Refining a nanobody against RsfS

The target is ribosomal silencing factor RsfS from an Acidobacteriota bacterium: MSADAALIADAVEDLKGIDLLVLNVRGLASFTDFLVICSGSSDRHVKAIVDGIKVKLRAANVTPLHTEGYEEGAWALIDFVDCLVNVFTPETRRFYQLERVWRDAPVLLGERAELLPEGQAVEESQTGPEDVSTGVSRA

The starting nanobody, numbered sequentially along its chain: EVQLVESGGGLVQAGGSLRLFCAASGFTVSSYIMAWLRQAPGKRREWVALIHGRVLTLYADSVKDRFTISRDNAKNTVSLQMNSLKPEDTAIYFCARPKGTKYDLWGQGTQVTVSS

Predicted starting complex, target first:
């Protein structure tokens, strides 16, 4: 596990991130070496974890290329190039099941969650985006 | 105002390719997760692909290795390259902006019809 991935993991633990998972995707993905996945209990907690990671890595003279999804706080991504950090709310993490893409990747830290049954997960994913619910009813 | 407008749909023969475009206005696509969904006649709307960040993409199993989502930040657009098209890919394709497990912005959709 790289020094940057270790610092990220430490920051996640310091900020009480939930269900930390670190995957080695070297040789499986062309765009990064490590995937770091964790959850925050709320959008505010997700933002706090992202902030803490950036502060800790900045102290080691590492700055991200990109941060996306921070403002919404449901799925924030921090792109350190060699590490790709994903901080989710728990419901968003269960919805997308990002770790299923990387079933063959070695686990460096944490444990893979058991995937939702294909029928139920697919059904909710297929029907989750609703014009009326997403655009209108949320108010 | 904030909106998404899809284009590039049409009629194509099985095995063919088509590229869809989604133009965003009122916000910057590079700051958000962006997604494509589709709805075939008589079926529920299903998630197809999404892009988050520089390189993170996810695909439904039914389109994996055939479809590619991409983003052009200079044009503020999201694209879906669809290769090796099959009749079962026939649907209205929607561009959308995810917010957690829901979507807070939708386009009007563009029809893709794949003939055998």
């Amino acid at each position: 596990m790289s020094a940057d991935a270790a610092l990220i993991a430490d920051a996640v633990e310091d900020l009480k991130g939930i269900d930390l998972l670190v995957l080695n995707v070297r040789g499986l993905a062309s765009f990064t070496d490590f995937l770091v996945i964790c959850s925050g209990s709320s959008d505010r907690h997700v933002k706090a974890i992202v902030d803490g990671i950036k502060v800790k890595l900045r102290a080691a003279n590492v700055t991200p290329l990109h941060t996306e999804g921070y403002e919404e706080g449901a799925w924030a991504l921090i792109d350190f190039v060699d590490c790709l950090v994903n901080v989710f709310t728990p419901e968003t993490r269960r919805f997308y099941q990002l770790e299923r893409v990387w079933r063959d990747a070695p686990v460096l830290l944490g444990e893979r969650a058991e995937l939702l049954p294909e029928g139920q997960a697919v059904e909710e994913s297929q029907t989750g985006p609703e014009d009326v619910s997403t655009g209108v009813s949320r108010a | 105002e904030v909106q998404l407008v899809e284009s590039g749909g049409g009629l194509v023969q099985a095995g063919g390719s088509l590229r869809l475009f989604c133009a965003a206005s009122g916000f910057t696509v590079s700051s958000y997760i962006m997604a494509w969904l589709r709805q075939a006649p008589g079926k529920r709307r299903e998630w197809v692909a999404l892009i988050h960040g520089r390189v993170l993409t996810l695909y439904a199993d039914s389109v994996k290795d055939r479809f590619t989502i991409s983003r052009d930040n200079a044009k503020n657009t999201v694209s879906l390259q669809m290769n090796s098209l099959k009749p079962e890919d026939t649907a209205i394709y929607f561009c959308a902006r995810p917010k957690g497990t829901k979507y807070d912005l939708w386009g009007q959709g563009t029809q893709v019809t794949v003939s055998s």

All structures and outcomes here are computational predictions, not measurements.

Problem: If we put aspartate in place of Thr101 in the binder's CDR3, should we expect an improvement?

Solution: No, expect a decline. Aspartate still lies against the target's Phe95, but the binder's Leu58 loses the target's Trp75. A charge may suit the aromatic ring less well in this setting. The starting design remains the current lead.

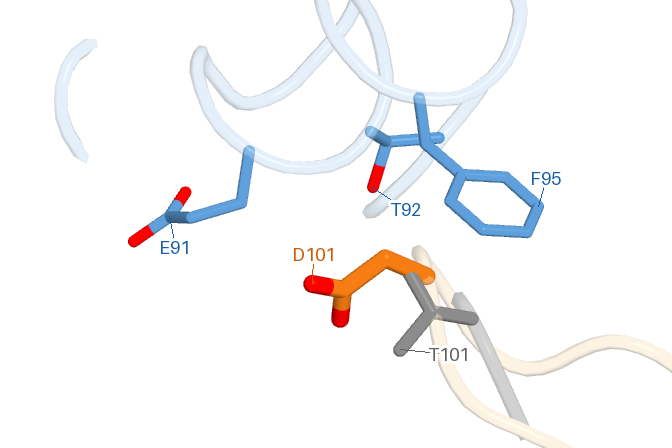
Aspartate in place of Thr101 near Glu91, Thr92 and Phe95, with the old side chain gray, the new one orange and target residues blue. Each close-up shows one of several predicted models, with close polar atoms joined by dashes; the description keeps to bonds found in a majority of the models.

Problem: Imagine a variant with glycine in place of Leu58 in CDR2. How would its affinity compare?

Solution: It is predicted to be far lower. Leucine meets the target's Trp75, Tyr96 and Leu98, while the variant has no reliable placement. Removing the whole side chain probably sacrifices hydrophobic contact and loosens the backbone. We keep leucine.

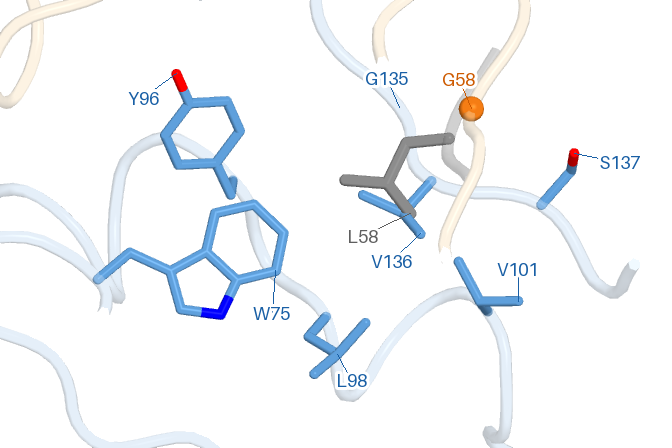
Glycine in place of Leu58, with the target's Trp75, Tyr96, Leu98 and Val101.

Problem: Would tyrosine in place of His52, plus arginine in place of Gly100, be a step backward?

Solution: No, it is a predicted step forward, and the pair becomes the current lead. Tyrosine preserves histidine's contacts with the target's Glu68, Trp75 and Leu77, including a hydrogen bond to the Trp75 backbone. Where glycine only grazed the surface, arginine forms salt bridges with the target's Asp43 and Glu72 and hydrogen bonds to the Glu72 backbone, while its own backbone bonds to Tyr96.

The pose shifts too: the binder's Asp61 pairs with the target's Arg103, and its Leu58 trades the target's Trp75 for Val101. A positive charge suits the acidic patch, but neither substitution is tested alone.

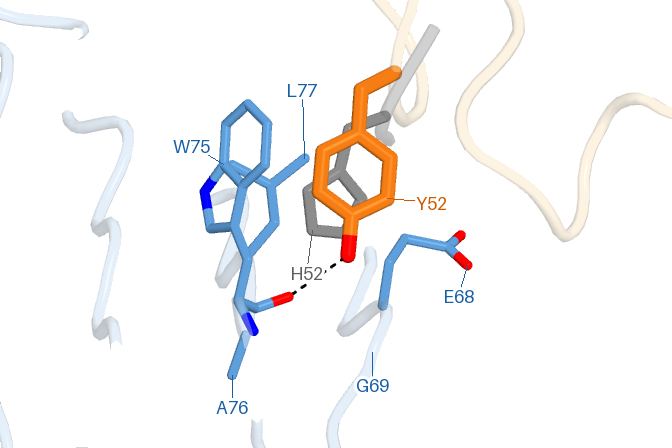
Tyrosine in place of His52, with the target's Glu68, Trp75 and Leu77.

Problem: Is a variant with aspartate in place of Val55 and valine in place of Leu58 worse than the current lead?

Solution: Yes, it is predicted to be much worse and is dropped. The binder's Val55 rested against the target's Phe31, and its Leu58 against Leu98 and Val101. The variant has no dependable pose. Charge beside a hydrophobic patch could be costly, though either substitution may be responsible.

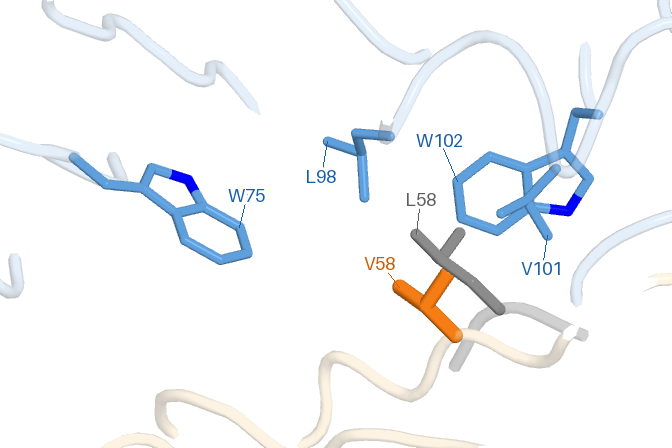
Valine in place of Leu58, with the target's Trp75, Leu98, Val101 and Trp102.

Problem: Does isoleucine in place of Leu56 leave affinity intact?

Solution: No, predicted affinity drops, so leucine stays. Both side chains touch the target's Trp75 and Leu84, but isoleucine gives up Phe31 and Leu98 while picking up Leu77. The two are equally large, suggesting that this site cares where the side chain branches.

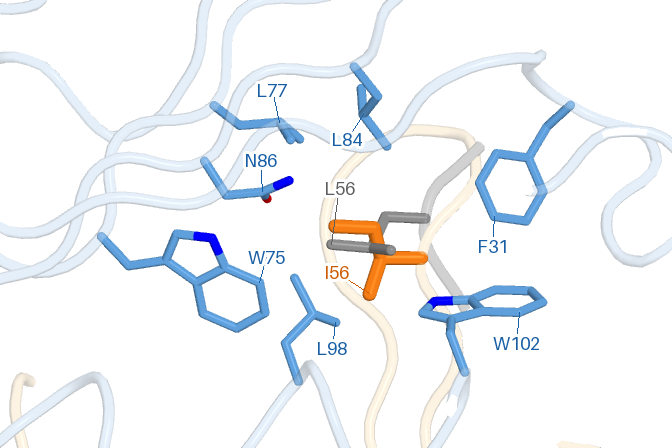
Isoleucine in place of Leu56, with the target's Phe31, Trp75, Leu77, Leu84 and Leu98.

Problem: What does alanine in place of Gly53, together with valine in place of Leu58, do to affinity?

Solution: It lowers predicted affinity, and neither is kept. Alanine firms up glycine's faint contact with the target's Leu77, while valine retains Val101 but loses Leu98. The binder's Arg100 also loses its backbone hydrogen bond to the target's Tyr96. We cannot separate the two substitutions' effects.

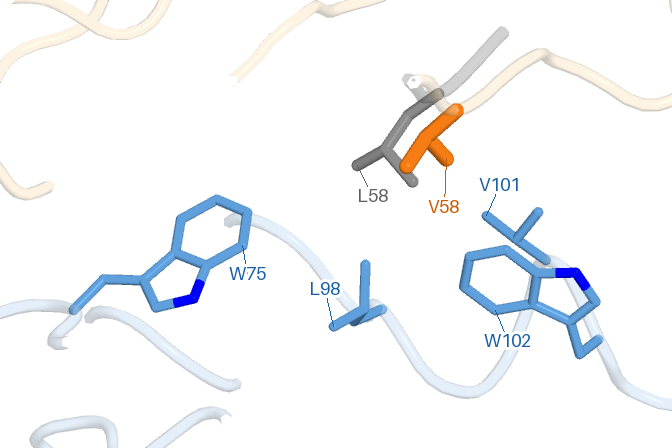
Valine in place of Leu58, near the target's Trp75, Leu98, Val101 and Trp102.

Problem: If we introduce alanine in place of Leu58, should the binder improve?

Solution: Yes, improvement is expected, and this becomes the current lead. The pose shifts, and alanine keeps the target's Val101 while releasing Leu98. Valine did likewise, so those contacts do not explain the gain. Perhaps a methyl group lets the binder settle better while supplying support that glycine, tried in the starting design, could not.

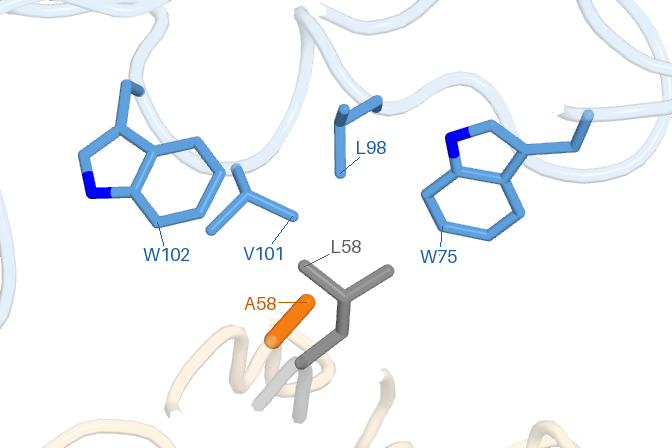
Alanine in place of Leu58, with the target's Trp75, Leu98, Val101 and Trp102.

Problem: Imagine threonine in place of Ser30 in CDR1. How would affinity compare?

Solution: The prediction is roughly unchanged. Either residue only brushes the target's Glu68, so the extra methyl group seems to have little to engage. We keep serine.

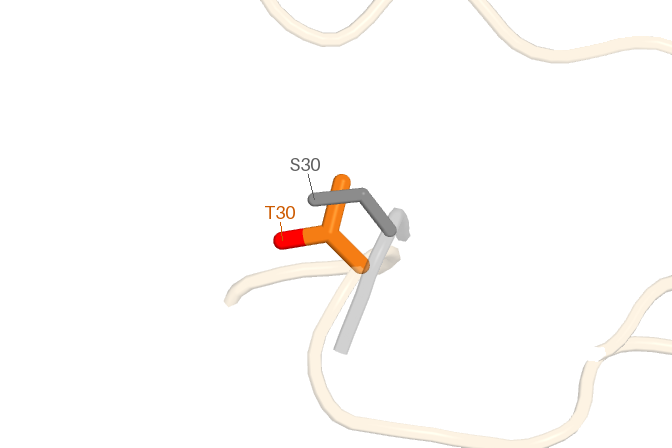
Threonine in place of Ser30, with no target residue close enough to be drawn.

Problem: Would serine in place of Val55 be a step backward?

Solution: No, the prediction is more like standing still. The pose shifts and contact with the target's Phe31 fades, suggesting that this contact is dispensable and a small, neutral polar residue is tolerated. Valine stays.

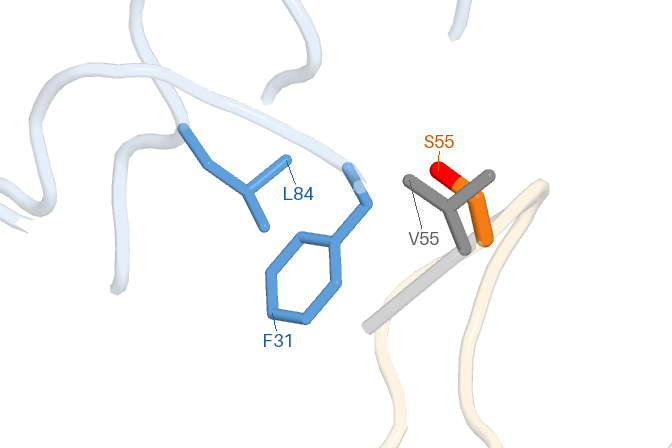
Serine in place of Val55, with the target's Phe31 and Leu84.

Problem: Is the variant with glycine in place of Arg54 worse at binding?

Solution: No, it is predicted to be better and becomes the current lead. Arginine touched the target's Leu65 and formed a salt bridge with Asp79, whereas glycine makes no lasting contact. The pose shifts, however, and the binder's Gly53 gains a backbone hydrogen bond to the target's His66. Freedom in this loop may be worth more than the salt bridge.

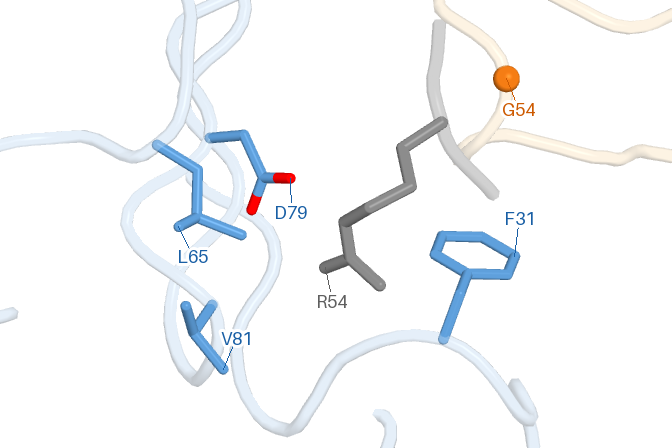
Glycine in place of Arg54, with the target's Phe31, Leu65, Asp79 and Val81.

Problem: Does phenylalanine in place of Tyr103 leave affinity intact?

Solution: No, predicted affinity falls sharply, so tyrosine stays. It lay against the target's Phe95 and used its backbone to hydrogen bond with Ser125 and Thr127. Phenylalanine keeps only the Ser125 bond. The hydroxyl may help position the ring, although the lost hydrogen bond does not involve it directly.

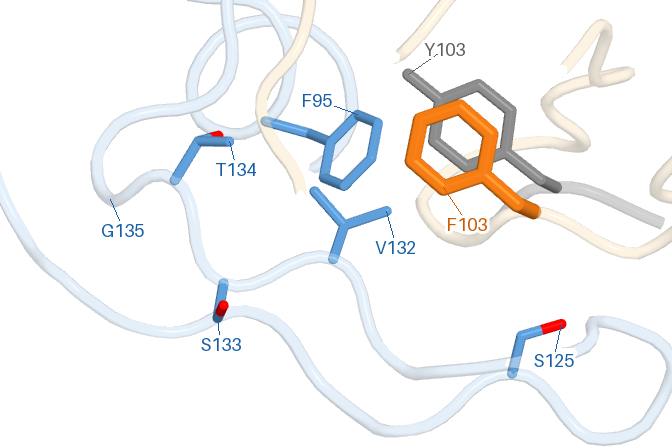
Phenylalanine in place of Tyr103, with the target's Phe95 and Ser125.

Problem: What do glutamate in place of Leu50 and leucine in place of Arg100 do to affinity?

Solution: They lower it greatly in the prediction and are discarded. No convincing pose emerges. The binder's Leu50 offered a nonpolar surface to the target's Tyr96, while its Arg100 touched Ala74 and paired with Glu72. Putting charge by the ring and removing it from the acidic patch could each hurt.

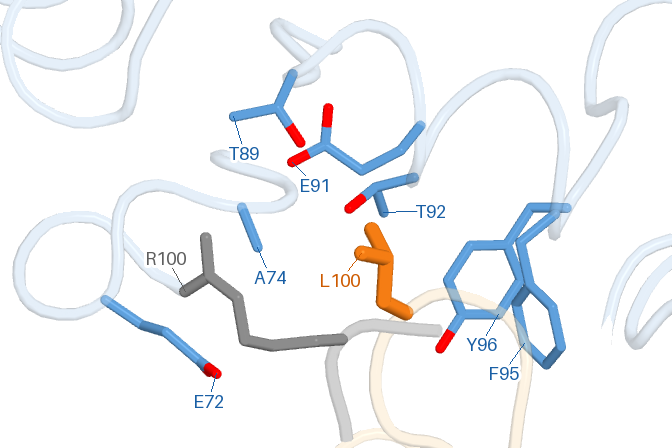
Leucine in place of Arg100, laid onto the earlier pose near the target's Glu72, Ala74 and Tyr96.

Problem: If we put glycine in place of Pro98 and aspartate in place of Thr101, should we expect an improvement?

Solution: Yes, improvement is expected, and both enter the current lead. Glycine largely gives up proline's contact with the target's Tyr96, while aspartate keeps threonine's contacts with Glu91 and Phe95. In the shifted pose, the binder's Trp47 reaches the target's Val101, its Val55 reaches Leu77, and its Arg100 regains the backbone bond to Tyr96. The bond to the target's His66 disappears, as does the binder's Leu56 contact with Trp75.

Aspartate alone fared worse in the starting design. A more flexible CDR3 may accommodate it, but the intervening substitutions could matter too.

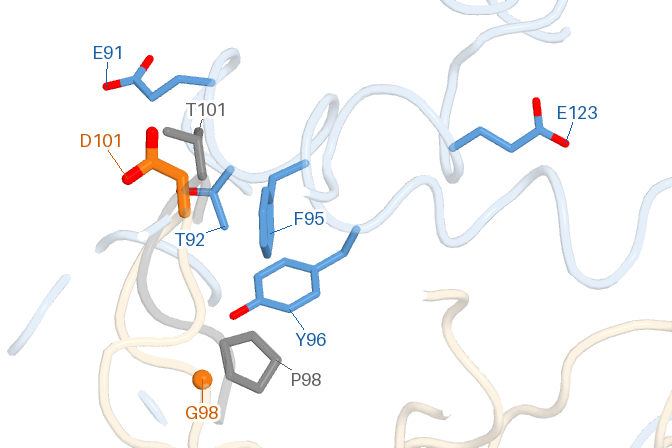
Glycine in place of Pro98 and aspartate in place of Thr101, with the target's Glu91, Thr92, Phe95 and Tyr96.

Problem: Imagine phenylalanine in place of Ile33 and arginine in place of Tyr103. How would affinity compare?

Solution: It is predicted to be far lower, and we keep neither. The binder's Ile33 met the target's Trp75 and Tyr96, and its Tyr103 met Phe95 and Tyr96. The variant cannot be placed with confidence. Crowding at position 33, loss of the ring at 103, or both could explain this.

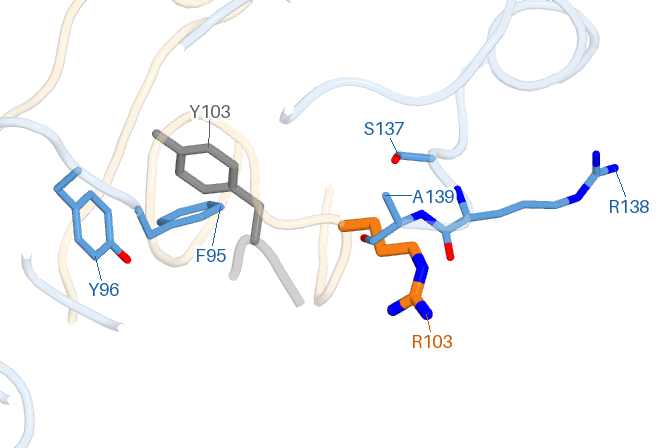
Arginine in place of Tyr103, laid onto the earlier pose near the target's Phe95 and Tyr96.

Problem: Would glycine in place of Ser30, plus arginine in place of Lys102, be a step backward?

Solution: No, predicted binding holds about steady, and the current lead stands. Before and after, position 30 only skims the target's Glu68, and position 102 its Phe95 and Tyr96. The binder's Val55 loses the target's Leu77 at little apparent cost.

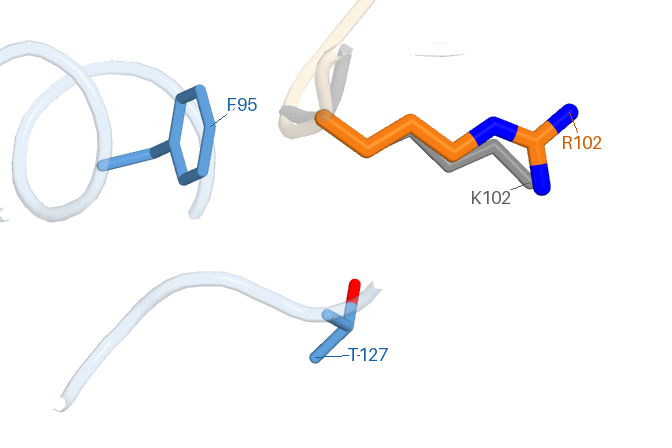
Arginine in place of Lys102, with the target's Phe95 and Thr127.

The best design carries Tyr52, Gly54, Ala58, Gly98, Arg100 and Asp101. It has a confidently modelled interface and is predicted to bind far better than the start: EVQLVESGGGLVQAGGSLRLFCAASGFTVSSYIMAWLRQAPGKRREWVALIYGGVLTAYADSVKDRFTISRDNAKNTVSLQMNSLKPEDTAIYFCARGKRDKYDLWGQGTQVTVSS

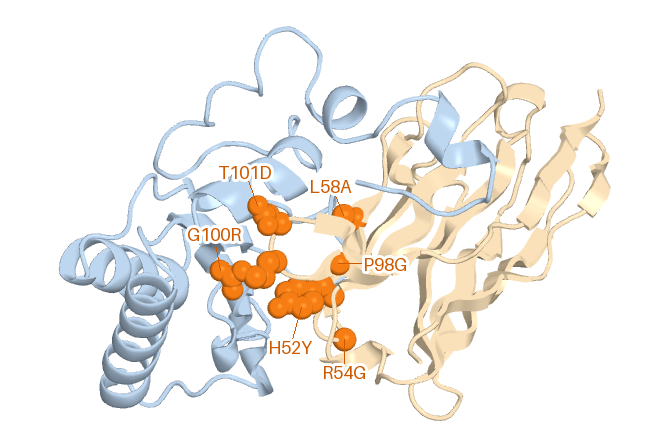
The final complex, with the target pale blue, the binder pale orange and side chains that differ from the start as orange spheres.

The predictions favor a binder that covers the target's Trp75 and Tyr96 with aliphatic side chains at 33 and 50, and Trp75 and Leu77 with tyrosine at 52. Leucine at 56 suits the target's Phe31, Leu84 and Leu98 patch, alanine at 58 suits Val101, and tyrosine at 103 suits Phe95 and Tyr96. The binder's Arg100 complements the acidic region around the target's Asp43 and Glu72, and its Asp61 pairs with Arg103. Glycine is favored at binder position 54, as is Gly98 together with Asp101, while positions 30, 55 and 102 tolerate the mild changes tried.

They disfavor isoleucine at 56, glycine at 58 and phenylalanine at 103. On the weaker evidence of paired substitutions, they also argue against acids at 50 or 55, valine at 58, extra bulk at 33, and giving up Arg100 or the ring at 103.